# Mutating a minibinder against a Strongyloidea leucine-rich repeat protein

The starting design is a 71-residue minibinder that lies along an exposed strand of its target, a leucine-rich repeat domain-containing protein from Strongyloidea.

Target: MSVSVEGVEERIEGENCADKEENVIEVDRDAISLDLTRTRLMRIEGFEFLHKIESLCLRWNLLKKIEGLDTLTTLTYLDLYDNQIEKIENLSTLVNLETLDLSFNRIIKIENLEKLTNLKTLYLVHNKISKIEGLEKVRFRRIAHVTLDIVRDDHYSCIYSTSESDPVG

Starting design: MEEIEIEVALVEENEELKEFLDSLSPPKREKVIENIDAIKKLLEDDDDDDDIIYVDIQDGGNQLVRLILEK

Folding the sequences together gives this model.
């Protein structure tokens, strides 16, 4: 039994004539844990068959949008570390989520977390957040770790500069 | 990057925090204070005394301090 996950497509133009397989990842639909670190995923799609999944790791990919996770209501752990996500959204069905890591993304606003009432651990380190808000409905929290950037507007005018090569401690 | 850590109990004055705030320009100081106040409200509304909120204060990507806020 397997689930195919498409993350990277062979480009039609501008590529050398290299034989590349499609990046198709075979997944057991009964998986409890799935680690897709550095699989070049550009979109979250094809996961809807994972009815037993509890831990999903998608770190170090090319994701720009949180999507395609709404059926994964059994998730307790979601790791989206170091992607290109700009907005917290589309997580409201994940009511059993206990750990969410959104560190090293491009998030500006803490929002859309109000349904995650089981969330115990939240990481938002190294984003573009300048205001702590939107956590009033997260009622049981043991640890939250957030980076707050206090830069002046006239000094830090381009928040989406190319900083992909910054070292991480 | 090593950071300077300041532990802040919500109901006590904190000299290290005061020194840090005094080192900031007034607009940046006010921004930090507003966010600390928002966190205080979050922790006051919570029945669980075990909650810890870590806030890394950065200025243009330069780490200044880590605040460890707890009830």
């Amino acid at each position: 039994m397997s689930v195919s996950v498409e993350g990277v497509e062979e480009r039609i133009e501008g590529e050398n004539c290299a034989d590349k397989e499609e990046n198709v990842i075979e997944v057991d639909r009964d998986a409890i844990s799935l680690d897709l670190t550095r699989t070049r995923l550009m979109r979250i799609e094809g996961f809807e068959f994972l009815h037993k999944i509890e831990s999903l790791c998608l770190r170090w990919n090319l994701l720009k949008k949180i999507e395609g996770l709404d059926t994964l209501t059994t998730l307790t752990y979601l790791d989206l570390y170091d992607n290109q996500i700009e907005k917290i959204e589309n997580l409201s069905t994940l009511v059993n989520l206990e750990t969410l890591d959104l560190s090293f993304n491009r998030i500006i606003k803490i929002e859309n977390l109000e349904k995650l009432t089981n969330l115990k651990t939240l990481y938002l380190v190294h984003n573009k957040i300048s205001k702590i808000e939107g956590l009033e409905k997260v009622r049981f929290r043991r640890i939250a770790h957030v980076t707050l950037d206090i830069v002046r507007d006239d000094h830090y005018s381009c928040i989406y500069s190319t900083s992909e090569s910054d070292p991480v401690g | 990057m090593e950071e300077i850590e300041i532990e802040v109990a919500l109901v006590e004055e904190n000299e290290e925090l005061k020194e840090f705030l005094d080192s900031l320009s007034p607009p940046k100081r006010e921004k930090v204070i507003e966010n600390i106040d928002a966190i205080k409200k979050l922790l006051e509304d919570d029945d669980d005394d075990d909650d810890i909120i870590y806030v890394d204060i950065q200025d243009g990507g330069n780490q200044l301090v880590r605040l460890i806020l707890e009830k």

The binder's strand 2, from I52 to D59, pairs through backbone hydrogen bonds with target R142, A144, V146, L148 and I150. Alongside it, helix 2 covers target I132, L135, L148 and I150. All structures and binding outcomes here are computational estimates, and none has been measured.

Each candidate is made from, and compared with, the best design so far.

## L42R/I53A/Y54Q

This candidate is predicted to bind far more weakly. Binder L42 in helix 2 originally rests against target L135 and E136, while I53 and Y54 in strand 2 cover target I143, A144 and H145. Lost hydrophobic contact is a plausible cause, but the new pose is too uncertain to interpret.

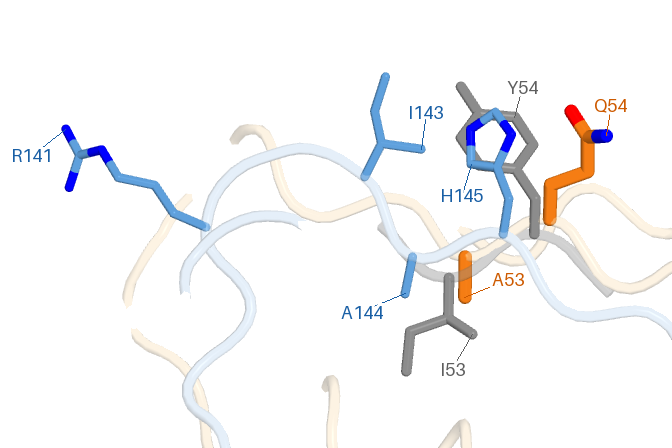
Y54Q and I53A near target R141 and I143 to H145, with old side chains gray, new ones orange and target residues blue. Here and below, any dashes link polar atoms that lie close in one sampled model; the text goes by what most predictions agree on, which may be fewer bonds.

## E30Q

Removing this charge from helix 2 is predicted to be harmless. Neither side chain touches the target consistently. With nothing gained, the starting design stays.

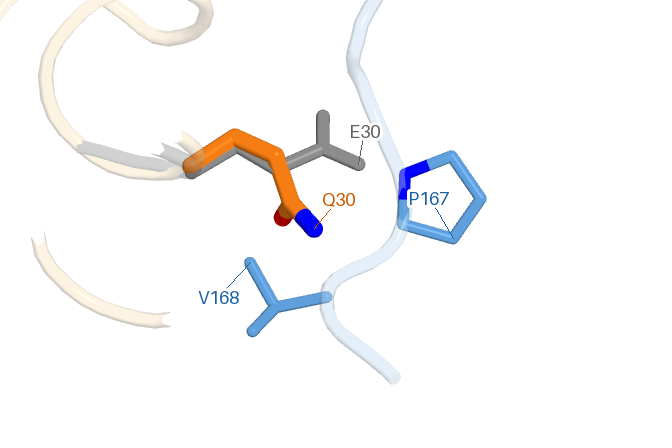
E30Q with target P167 and V168, the old binder overlaid on the new pose.

## I52V

Predicted binding is essentially unchanged, and I52V is not kept. This strand 2 residue bonds to target R142 and A144 through its backbone, which valine does equally well.

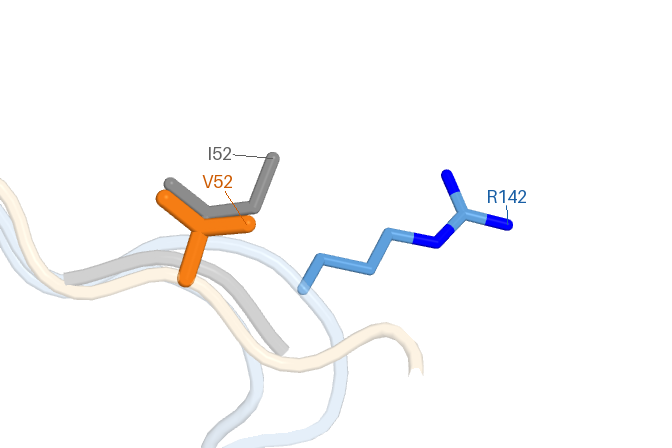
I52V beside target R142.

## N35M

N35M is predicted to be harmful. In helix 2, N35 touches target I132 and L148 and hydrogen-bonds to the I132 backbone. Methionine lacks the amide, so it probably forfeits that anchor, although its pose is unreliable.

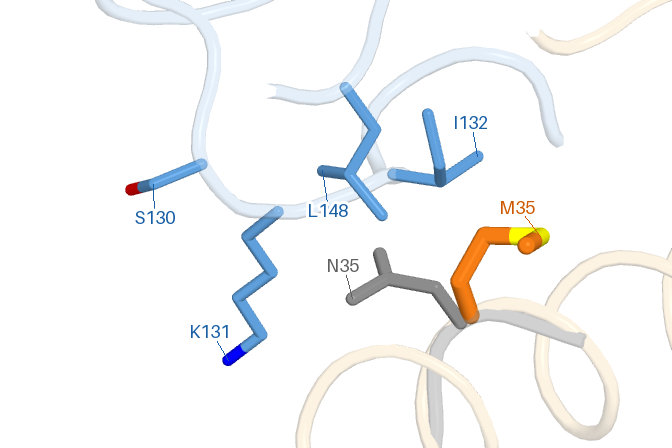
N35M near target S130, K131, I132 and L148.

## L42W/Y54T/D56S

Weaker binding is predicted for this combination. It enlarges helix residue L42 and shortens strand residues Y54 and D56, which both lie against target H145, with D56 also hydrogen-bonding to it. Crowding or lost contact could be responsible, but no dependable pose emerges.

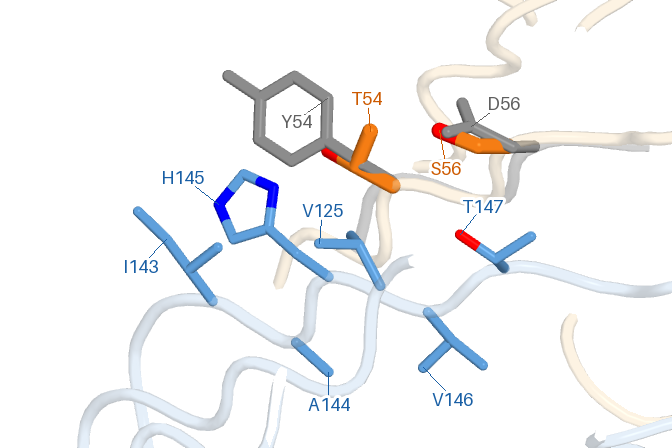
D56S and Y54T near target V125 and I143 to T147.

## K28E/A38Y/I39L

These helix 2 mutations are predicted to be helpful, and all are carried forward. A38 only grazes target I132, whereas Y38 lies against I132, E133 and E136 and hydrogen-bonds to E136 and the backbone of G134 and L135. Binder positions 28 and 39 still touch target I150 and I132, respectively.

Tyrosine offers both a broad ring and a hydroxyl, which suits a loop of mixed polarity. It is the likeliest contributor, though no candidate isolates it.

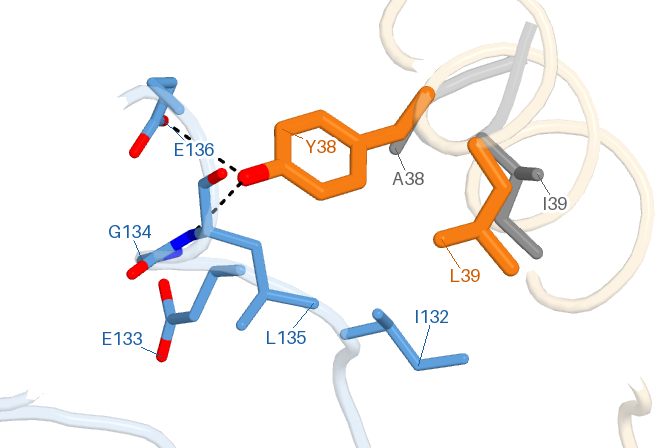
A38Y and I39L beside target I132 to E136.

## I57K/Q58M/D59Y

Predicted binding stays about level, and the mutations are not kept. The original strand 2 residues contact target T147 to V151, but their replacements make no consistent contact. The binder adopts a different pose, so this does not show that the original contacts are dispensable.

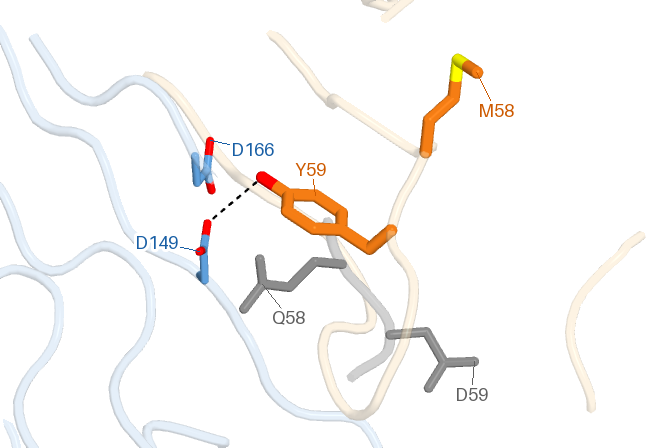
Q58M and D59Y with target D149 and D166, the old binder overlaid on the new pose.

## K31E/Y54N/R66K

This candidate is predicted to bind more weakly. Helix residue 31 goes from resting on target I150 to skimming it. N54 retains the strand pairing but loses target I143, while K66 in strand 3 and the unchanged D56 both lose their hydrogen bonds to target H145. A new salt bridge from binder E28 to target R152 apparently cannot compensate.

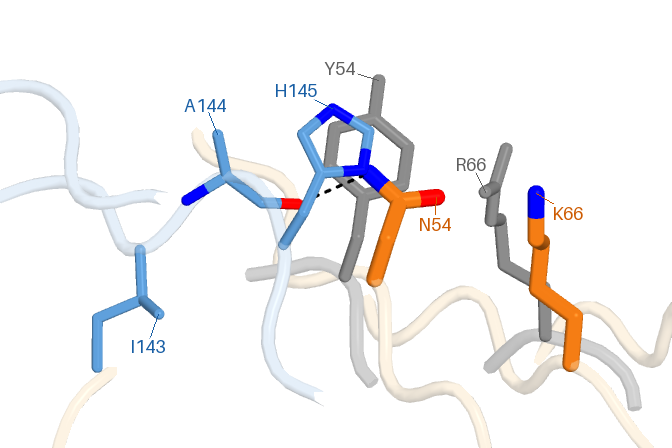
Y54N and R66K near target I143, A144 and H145.

## N35I/D46V/D50E

A large loss in binding is predicted. I35 still touches target I132 and L148, and reaches Y156, but cannot hydrogen-bond through its side chain. In the binder's acidic loop, position 46 stays peripheral and E50 gains a salt bridge to target R142. As with N35M, the missing amide is a reasonable suspect.

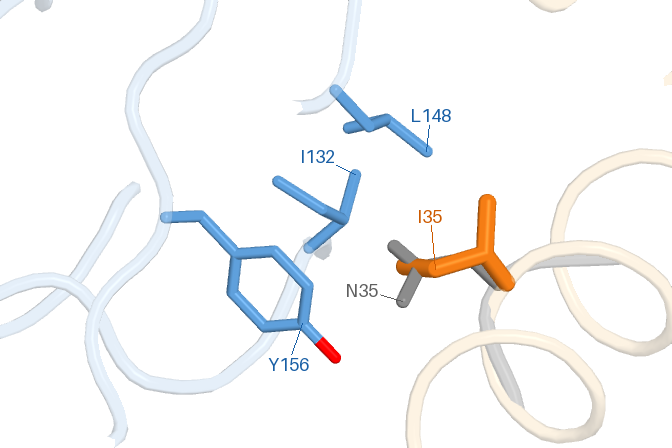
N35I with target I132, L148 and Y156, the old binder overlaid on the new pose.

## E28I

Isoleucine at this helix 2 position is predicted to be harmful. It touches target I150 just as glutamate does, while binder N35, D51 and D59 lose contacts elsewhere. Glutamate may better suit the nearby target R152, but the contacts do not settle the cause.

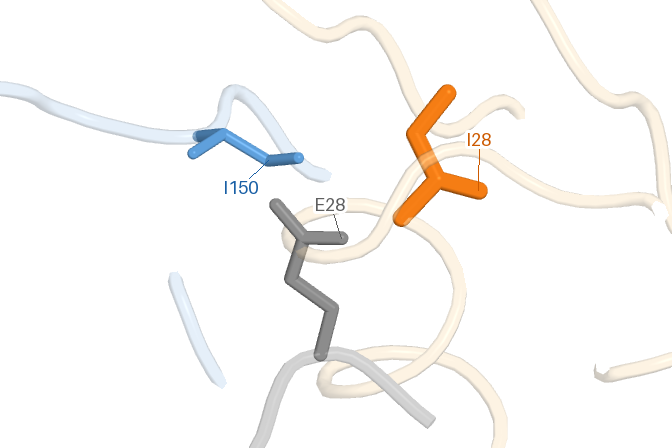
E28I beside target I150, the old binder overlaid on the new pose.

## P27E

With P27E, the binder is predicted to bind far more tightly, and this becomes the best design so far. Neither residue contacts the target consistently, and the only addition is binder V55 against target I132, which hardly explains so large a change. Replacing proline may favorably adjust the start of helix 2, or the negative charge may complement target R152 from a distance.

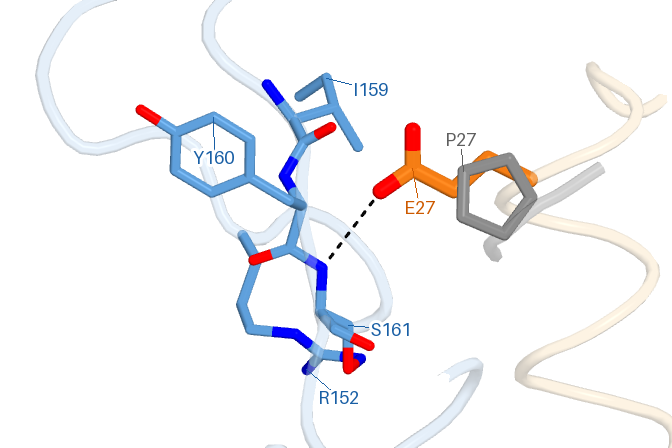
P27E with target R152, I159, Y160 and S161.

## D51Y/I53F/V55W

The prediction for these aromatic mutations is much weaker binding. Loop residue 51 trades its hydrogen bond to the target R141 backbone for contact with F140. On strand 2, F53 spreads from target A144 to I132, L135 and V146, and W55 adds L148. Meanwhile binder K31 loses target I150 and I57 loses L148, suggesting that the extra bulk disturbs the fit.

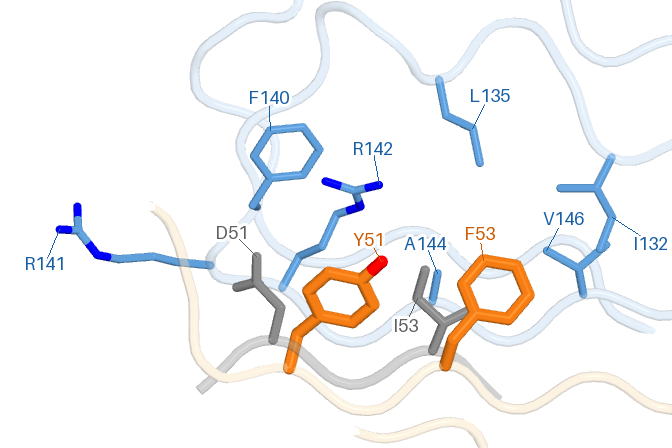
I53F and D51Y near target I132, L135, F140 to R142, A144 and V146.

## K31Y/Q58M/R66Q

This set is predicted to be very harmful. In helix 2, Y31 removes a positive charge near target R152 and hydrogen-bonds to the backbone of S130 and D149. Strand residue M58 keeps its pairing, and Q66 bonds to target H145. These apparent gains leave the outcome largely unexplained, although binder E28 and I57 both lose target I150.

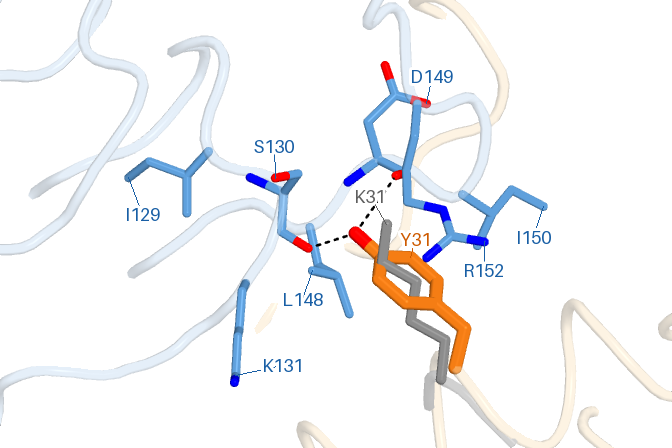
K31Y among target I129 to K131, L148 to I150 and R152.

## E30A/N35Y/I53V

Binding is predicted to weaken sharply. E30 lies outside the interface, but N35Y replaces the amide bonded to target I132 with a bulky ring, and I53V trims the side chain over target A144. The result fits a need for asparagine at 35, though the pose is too doubtful to confirm it.

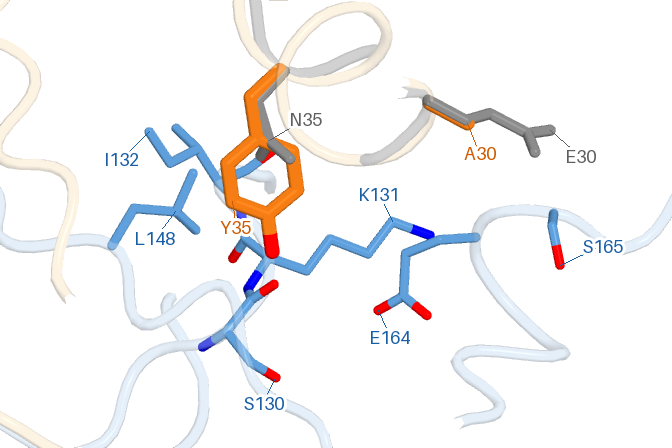
N35Y and E30A with target S130 to I132, L148, E164 and S165, the variant overlaid on the earlier design's pose.

## L42S/D48K/I53V

This candidate is predicted to bind much more weakly. S42 loses leucine's contact with target L135 and E136, K48 in the loop drifts from target R141 and R142, and V53 still touches A144. Both the lost hydrophobic contact and repulsion between lysine and the arginines could contribute.

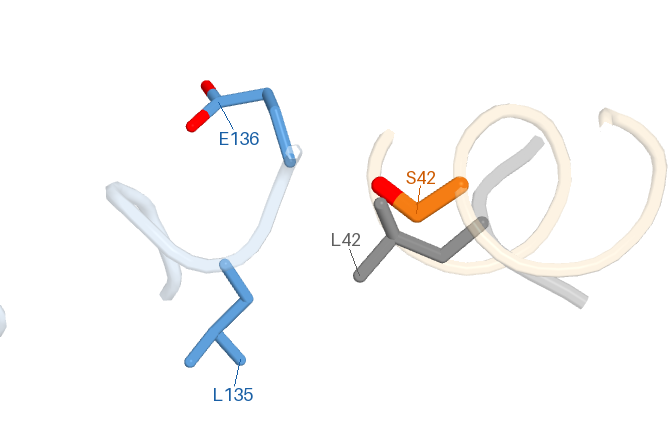
L42S beside target L135 and E136.

## E27N/D51N/R66K

Together these are predicted to be harmless, but they bring no gain and are dropped. N27 and K66 only brush target R152 and H145, respectively. N51 preserves the hydrogen bond to the target R141 backbone and adds one to F140. Since asparagine is tolerated at 27, the benefit of P27E may owe more to removing proline than to adding charge.

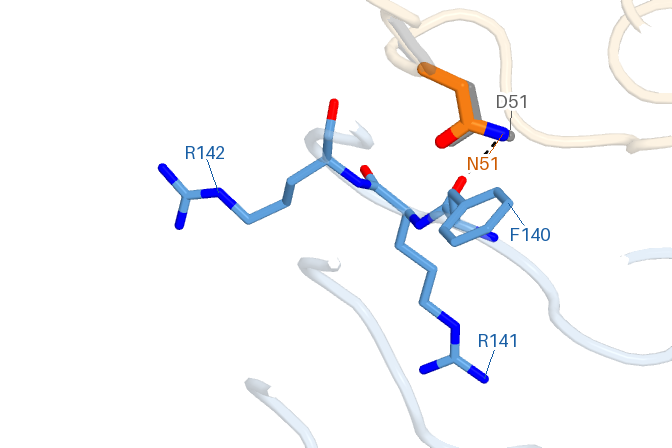
D51N beside target F140, R141 and R142.

## E30Q/D46S/I57V

The predicted effect is weaker binding. Q30 remains outside the interface and loop residue S46 remains marginal, while V57 on strand 2 keeps target I150 but no longer reaches L148. E30Q alone is predicted to be harmless in the starting design, so the shorter valine is a plausible cause, though D46S cannot be excluded.

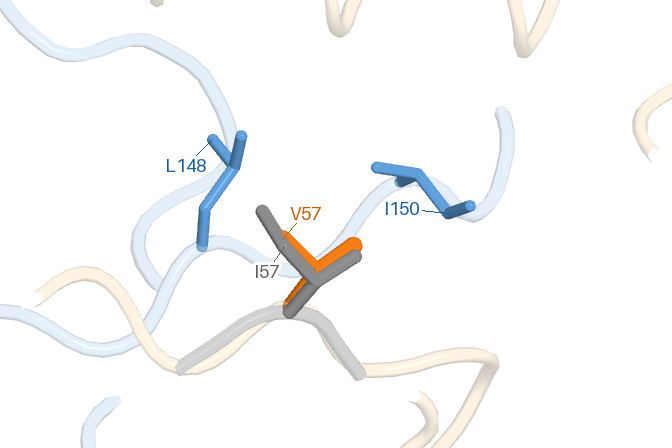
I57V beside target L148 and I150.

## The resulting design

The best design overall carries P27E/K28E/A38Y/I39L. It is predicted to bind far more tightly than the starting design, and its interface is modelled with confidence.

Final design: MEEIEIEVALVEENEELKEFLDSLSPEEREKVIENIDYLKKLLEDDDDDDDIIYVDIQDGGNQLVRLILEK

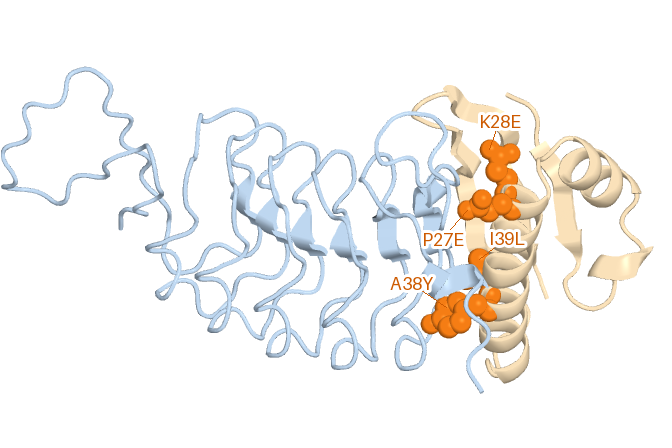
The final complex, with the target pale blue, the binder pale orange and side chains that differ from the start as orange spheres.

## What this target wants from a binder

The predictions favor a strand that pairs with target R142 to I150, backed by a helix that covers the loop from I132 to E136. On the binder's strand, they favor medium aliphatic side chains at 53, 55 and 57, with Y54 and D56 against target H145. Just before it, aspartate or asparagine at 51 can bond to the target backbone.

On the helix, they favor asparagine at 35 for its bond to target I132, tyrosine at 38 for the adjoining loop, and leucine at 42 against target L135. Near target I150, they favor keeping E28 and K31, with a polar residue replacing proline at 27. Binder positions 30 and 52 tolerate conservative changes.

The predictions argue against hydrophobic replacements at 28 or 35, crowding 53 and 55 with aromatic rings, and shrinking 42 or 54. Apart from those at 28 and 35, these warnings rest on combined mutations, so the role of each individual position is less certain.